The target, the major exported protein: MAVDILLKIDGIKGESVIDGHVDEIDVLAWSWGMTQSGTTHTATGGGAGKVNVSDITFTKLVDIATSDLIKACTSGRHIKKAELFVRKAGGAKPVEYLKITMEEVLVSSYNTGGSNDDLDRVQETLSFNFARFNLEYTQQDSKGGKKGSTKAGWDIAKNKPM

The starting design, a 68-residue minibinder: SEERLRRAFDAFEAYVRREPEGLHPFQPPTPERGLFFVGVRDPAAVDVALAAARRQFERFLRRLRARQ

Co-folded model of the target and the binder:
């Protein structure tokens, strides 16, 4: 299934021309994970586990956002919000079926991929650390319309739901 | 076992490489809950995305090992 993946970062423009997401960042791929660590073996008895949330990693082509992202990484710039959108590619009315909102964002890493003489554009990889997130999933019916949605949010620094 | 968890991730990685486009969740087969996502728009980026996911997964394995 072909998808579009867009990243919107407060104060940083990209080169996307996708309707509804103009000047956002086109993302080629992303990776993210979280785990629950238990405390059932402590001498004080069991307690609520801690959620360990990884930084989210994005792969994109070098574009107009690259210099701003490098500066944000090297300076430790605080970014108020970033949003990741995943939607079906093509069609007249694409439905965004996954939205991840990240708050209090730091660019925690930046890496370029190599390039060769045959490539016009270079891949780069970046990671975000963030204090809070909200994930919204929108279920689609067999005709691509909205069927319903669910949300989950977490405040990582306070280890509790939003 | 850590080896079984690595084999599960290897199988997930193989599946994503076979059908890269879309959203791919992975839950390791362990009592401790984990959830990992790989999303791919362009198959040319799949290797980089899987490398990042493996790094996240390896960090999870290190936490499991430290608890033993």
């Amino acid at each position: 299934m072909a998808v579009d993946i867009l990243l919107k970062i407060d104060g940083i423009k990209g080169e996307s021309v996708i309707d509804g997401h103009v000047d956002e960042i086109d993302v080629l791929a992303w990776s993210w994970g979280m785990t629950q660590s238990g405390t059932t073996h402590t001498a004080t008895g069991g307690g609520a586990g801690k959620v360990n949330v990884s930084d989210i990693t994005f792969t994109k082509l070098v574009d107009i956002a690259t210099s701003d992202l490098i500066k944000a990484c090297t300076s430790g710039r605080h970014i108020k919000k970033a949003e990741l959108f995943v939607r079906k590619a093509g069609g007249a009315k694409p439905v965004e079926y996954l939205k991840i909102t990240m708050e209090e964002v730091l660019v925690s890493s930046y890496n370029t991929g190599g390039s060769n003489d045959d490539l016009d554009r270079v891949q780069e990889t970046l990671s975000f650390n963030f204090a809070r997130f909200n994930l919204e999933y929108t279920q689609q019916d067999s005709k691509g319309g909205k069927k319903g949605s669910t949300k989950a949010g977490w405040d990582i620094a306070k280890n509790k739901p939003m | 076992s850590e080896e079984r968890l690595r084999r599960a991730f290897d199988a997930f990685e193989a599946y994503v490489r076979r059908e890269p486009e879309g959203l791919h969740p992975f839950q390791p087969p362990t009592p401790e809950r984990g959830l990992f996502f790989v999303g791919v728009r362009d198959p040319a980026a799949v290797d980089v995305a899987l490398a990042a996911a493996r790094r996240q997964f390896e960090r999870f394995l290190r936490r499991l090992r430290a608890r033993q």

The site lay along the target's strand from Leu28 to Gln36. A binder strand paired with it through backbone hydrogen bonds, while a binder helix covered the target's Ser54, Thr57 and Thr59. All structures and binding effects described here were calculated, not measured. Replacements were made in the binder, and each design was compared with the baseline, the best one up to that point.

Glu21 to Pro with Arg33 to Phe outperformed the starting design in silico. Arg33 had offered a backbone hydrogen bond to the target's Gln36; Phe33 kept it and also packed against the target's Met34, Thr35 and Gln36. Pro21, like the glutamate, only grazed the target's N-terminus. The ring plausibly secured this end of the strand pairing, though neither replacement was tested alone. Both entered the baseline.

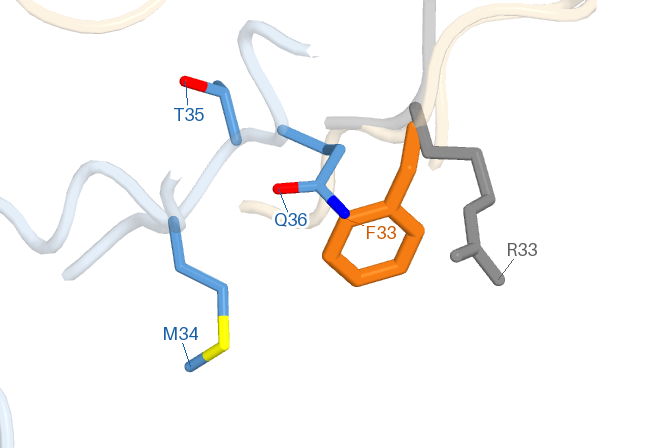
Arg33 to Phe beside the target's Met34, Thr35 and Gln36, with the old side chain gray, the new one orange and target residues blue. Dashes in these pictures mark polar contacts in a single prediction; a bond that most other predictions lack is treated as absent in the text.

Val40 to Glu with Arg63 to Gln badly underperformed the baseline in silico, yielding no reliable pose. Val40 had lain near the target's nonpolar Val3, Ile5, Leu28 and Ala29, possibly poor surroundings for a charge. Arg63 had hydrogen-bonded to the target's Thr35 and packed against Asn52.

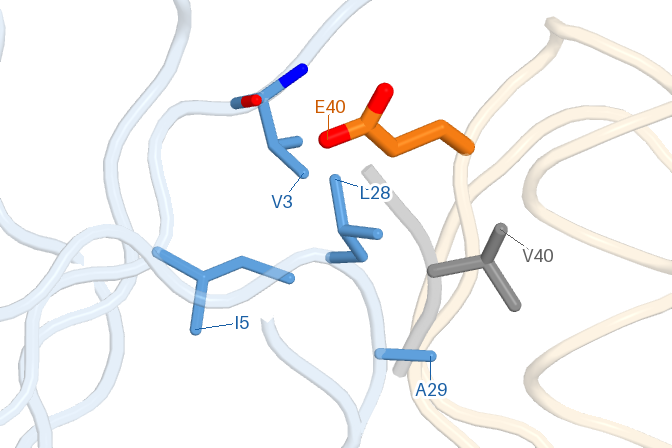
Val40 to Glu, with the target's Val3, Ile5, Leu28 and Ala29.

Phe33 to Ala with Val40 to Ala was predicted to destabilize the complex greatly, and the binder could not be placed with confidence. A methyl group probably could not reproduce the ring's packing on the target's Met34 to Gln36, and trimming Val40 may have added to the cost.

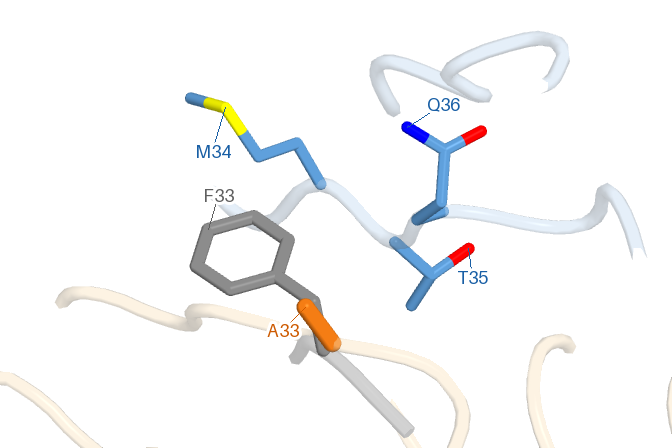
Phe33 to Ala, with the target's Met34, Thr35 and Gln36.

Leu23 to Lys with Gln56 to Phe underperformed by a wide margin in silico. Leu23 had rested on the target's Trp30, Tyr97 and Leu98, a hydrophobic patch that lysine abandoned. Phe56 packed along the target's Gly33 to Thr35 but gave up glutamine's hydrogen bond to the Gly33 backbone. The binder's Phe33 also lost its backbone bond and much of its packing.

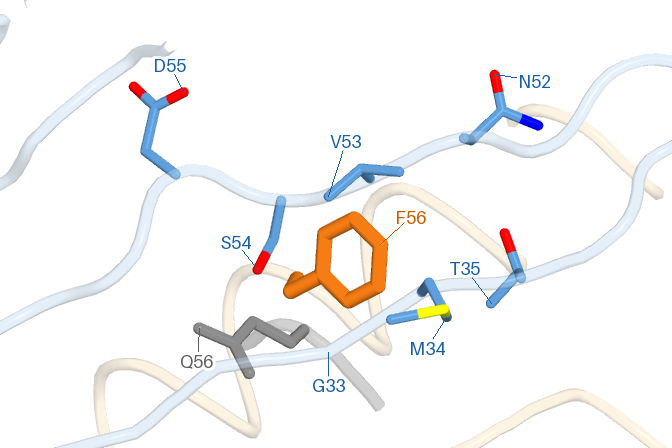
Gln56 to Phe, with the target's Gly33 to Thr35 and Asn52 to Asp55.

With Gly22 to Lys and Arg63 to Ile, the prediction was a much less stable complex. Lys22 merely brushed the target's Val3. Ile63 still packed against the target's Asn52, but its hydrocarbon side chain could not hydrogen-bond to Thr35. The binder's Phe60 gained packing while its Phe33 loosened.

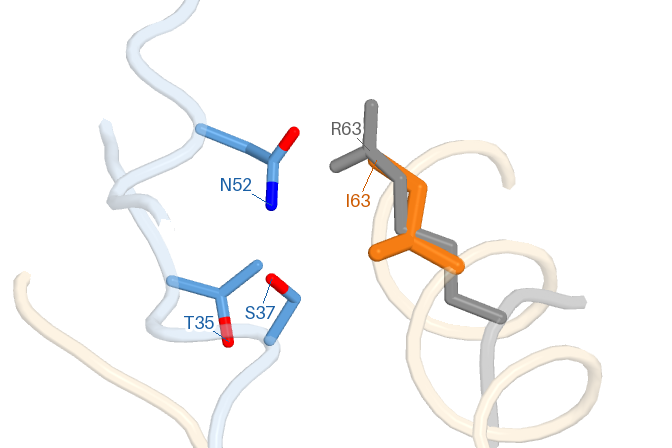
Arg63 to Ile, with the target's Thr35, Ser37 and Asn52.

Val38 to Phe with Arg41 to Lys also underperformed heavily in silico. Lys41 preserved arginine's contacts with the target's Val3, Ile5 and Leu28, and Phe38 packed on the target's Ser31, which valine had hardly reached. These local contacts did not explain the result, though the binder's Phe33 lost hold of the target's Met34 and Gln36.

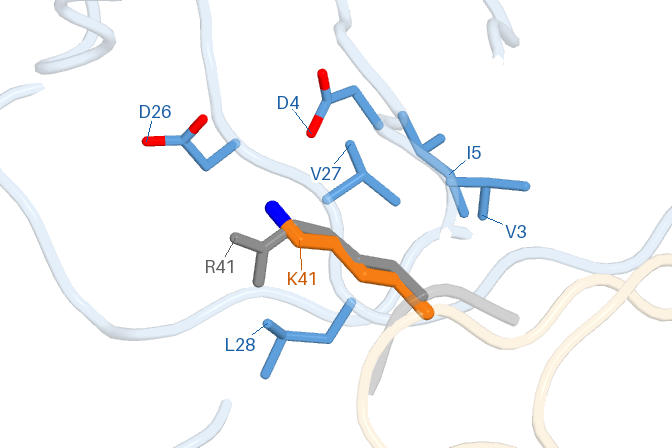
Arg41 to Lys, with the target's Val3 to Ile5 and Asp26 to Leu28.

A large destabilization was predicted for Phe36 to Ser with Arg63 to Tyr. Phe36 had covered the target's Gly33 and Thr35, and the small serine made only glancing contact. Because glycine has no side chain, it probably leaves room that a ring fills well. Tyr63 traded arginine's contacts with the target's Thr35 and Asn52 for packing on Ser37.

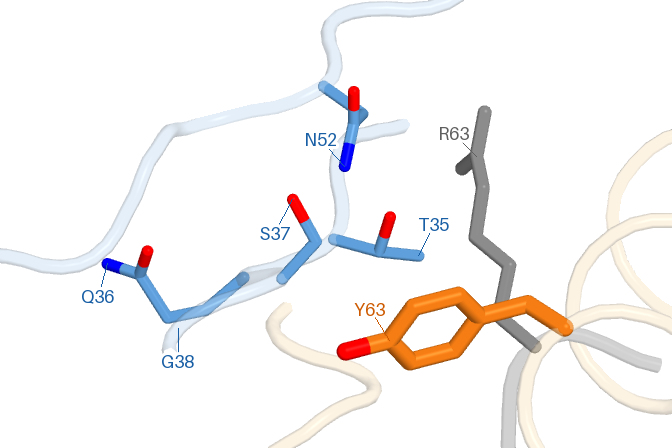
Arg63 to Tyr, with the target's Thr35 to Gly38 and Asn52.

Thr30 to Val with Arg67 to Ser severely underperformed in silico. Neither residue at binder position 30 made lasting contact with the target. Arg67 had packed on the target's Ser37, which the shorter serine did not reach, and Phe33 slipped again. The long side chain may have helped hold this end of the interface.

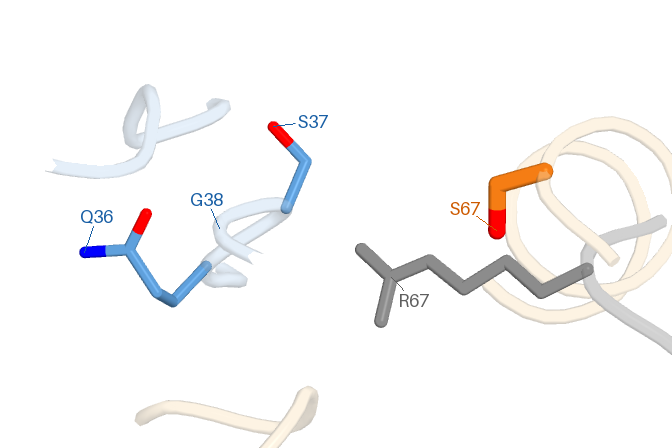
Arg67 to Ser, with the target's Gln36, Ser37 and Gly38.

Pro21 to Leu with Ala44 to Asp was predicted to destabilize the complex, although less drastically. Binder position 21 still only skimmed the target's N-terminus, and Asp44, like alanine, scarcely met the target's Gln123. The contacts offered no clear explanation.

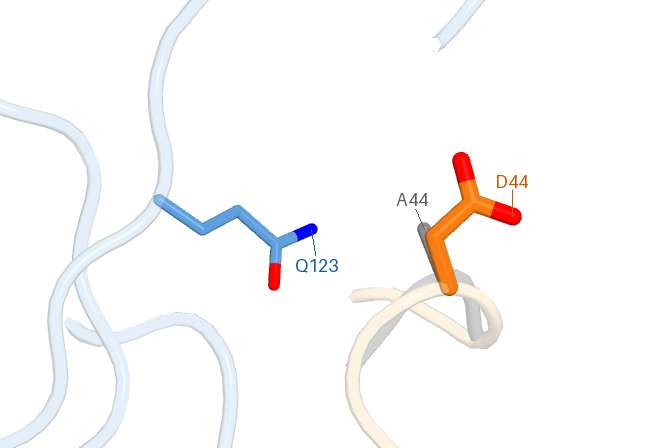
Ala44 to Asp, with the target's Gln123.

Val38 to His with Arg67 to Thr underperformed sharply in silico and had no dependable pose. Val38 had only lightly touched the target's Trp30 and Ser31, so its value may have lain in valine's preference for strands. Threonine was probably too short to replace arginine against the target's Ser37.

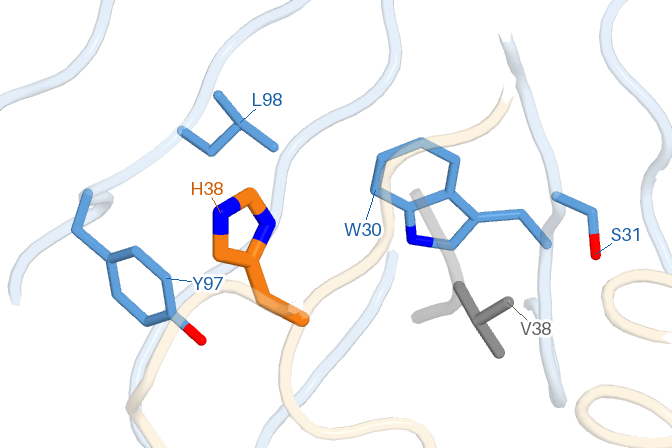
Val38 to His, laid onto the baseline's pose, with the target's Trp30, Ser31, Tyr97 and Leu98.

Pro21 to Glu with Pro29 to Glu was predicted to be strongly destabilizing. Position 21 grazed the target's Met1 before and after, and position 29 stayed clear of the target, yet the binder's Phe33 lost much of its grip. Prolines restrict the backbone, so removing them may have loosened the binder's loops.

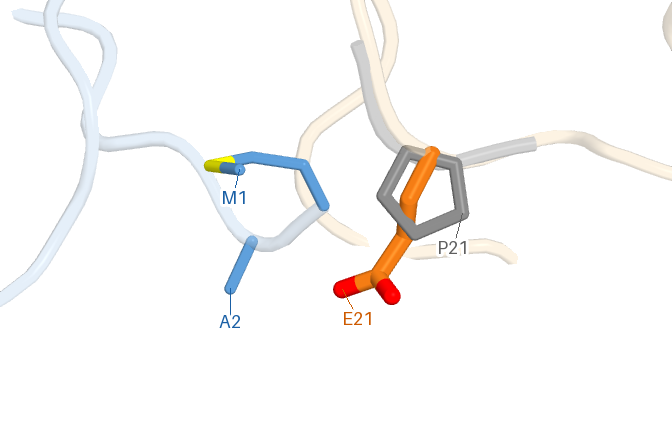
Pro21 to Glu, with the target's Met1 and Ala2.

Leu23 to Glu with Arg41 to Ala fell far below the baseline in silico, and the pose shifted. Glu23 formed a salt bridge with the target's Lys88 but left the Trp30 patch. Ala41 exchanged packing on the target's Val3 for a backbone bond, and the binder's Phe33 lost its packing. The new polar contacts apparently did not compensate.

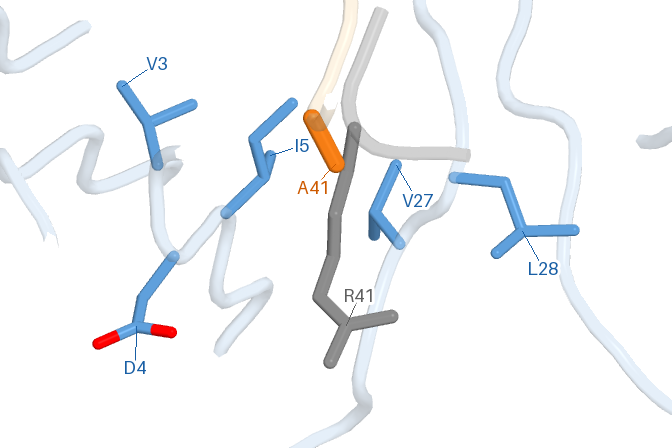
Arg41 to Ala, with the target's Val3 to Ile5, Val27 and Leu28.

For Phe33 to His with Phe37 to Tyr, the modelled complex was greatly destabilized. Both kept their backbone bonds, but His33 no longer packed on the target's Met34 to Gln36, and Tyr37 retained the target's Trp30 while losing its packing on Trp32. The binder's Asp42 also released the target's Leu28. More polar rings seemed a poor match for these surfaces.

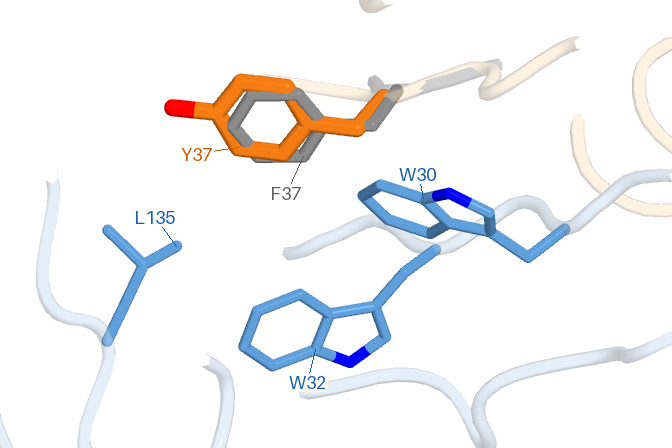
Phe37 to Tyr, with the target's Trp30, Trp32 and Leu135.

Arg41 to Tyr with Gln56 to Phe underperformed substantially in silico. Tyr41 held the target's Ile5 and Leu28 but lost Val3. Phe56 again replaced a hydrogen bond with packing along the target's Gly33 to Thr35, and the binder's Phe33 again loosened, suggesting that this position suited a smaller, polar residue.

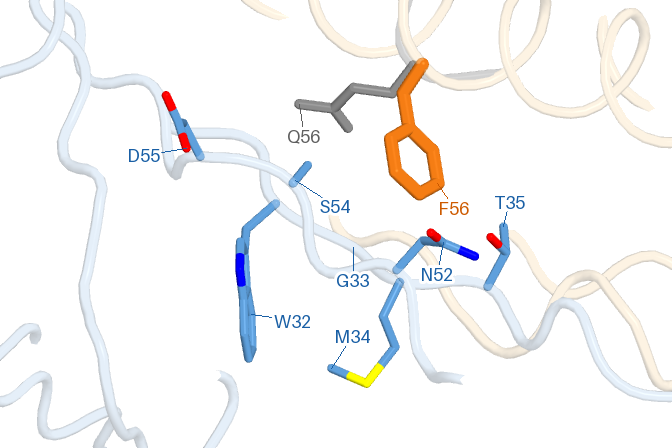
Gln56 to Phe, with the target's Trp32 to Thr35, Asn52, Ser54 and Asp55.

Ala49 to Thr with Ala52 to Thr was predicted to destabilize the complex severely. Position 49 lost its backbone hydrogen bond to the target's Ser31 and packed on Ala29 and Trp30 instead, while position 52 stayed on the target's Thr57. Threonine is bulkier and less suited to helices, and may have kept this helix from sitting close.

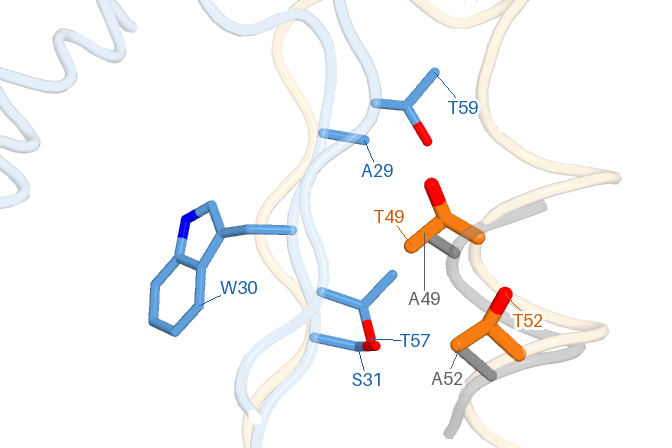
Ala49 to Thr and Ala52 to Thr, with the target's Ala29 to Ser31, Thr57 and Thr59.

Leu23 to Phe with Phe37 to His greatly underperformed in silico, with no trustworthy pose. Both original residues had packed on the target's Trp30. A larger side chain at 23 and a more polar one at 37 may have disrupted that shared hydrophobic cluster.

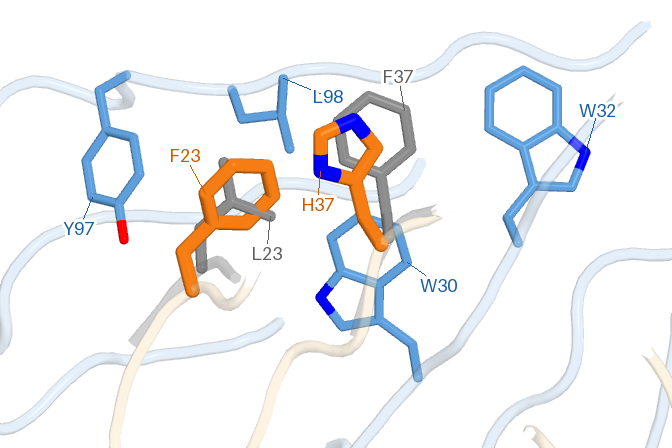
Phe37 to His and Leu23 to Phe, with the target's Trp30, Trp32, Tyr97 and Leu98.

Ala44 to Ser with Gln56 to Asn was predicted to stabilize the complex. Ser44 hydrogen-bonded to the target's Gln123, which alanine had only brushed. Asn56 gave up glutamine's packing and its bond to the target's Gly33 backbone, and hydrogen-bonded to the target's Ser54. The binder's Val48 regained packing on the target's Thr125, and its Ala53 formed a backbone bond to the target's Ser31. Short polar side chains may have let the helix settle better, though their separate contributions were unknown. Both were kept.

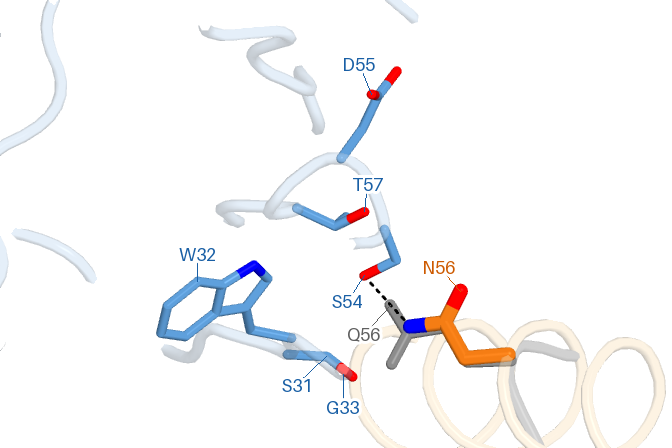
Gln56 to Asn, with the target's Ser31 to Gly33, Ser54, Asp55 and Thr57.

That design was the best overall. Carrying Pro21, Phe33, Ser44 and Asn56, it far outperformed the starting design in silico and had a confidently predicted interface.

Its sequence: SEERLRRAFDAFEAYVRREPPGLHPFQPPTPEFGLFFVGVRDPSAVDVALAAARRNFERFLRRLRARQ

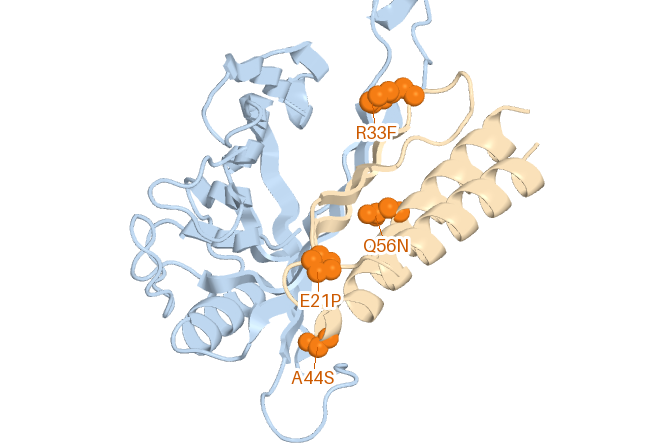
The final complex, with the target pale blue, the binder pale orange and side chains that differ from the start as orange spheres.

Since replacements came in pairs, preferences at single positions remained inferences. The predictions favored a binder that paired its backbone with the target's Leu28 to Gln36 and added nonpolar packing: Leu23 and Phe37 around the target's Trp30, Phe36 over its Gly33, and Phe33 on its Met34 to Gln36. Along the binder's helix, they favored alanines at 49 and 52, short hydrogen-bonding side chains at 44 and 56 facing the target's Gln123 and Ser54, and long arginines at 63 and 67 near the target's Asn52 and Ser37. They also favored keeping the binder's Arg41 against the target's Val3, Ile5 and Leu28, along with its loop prolines and strand valines. They disfavored charge at 23, smaller or more polar replacements for these phenylalanines, and added bulk at 49, 52 or 56, even where it created new contacts.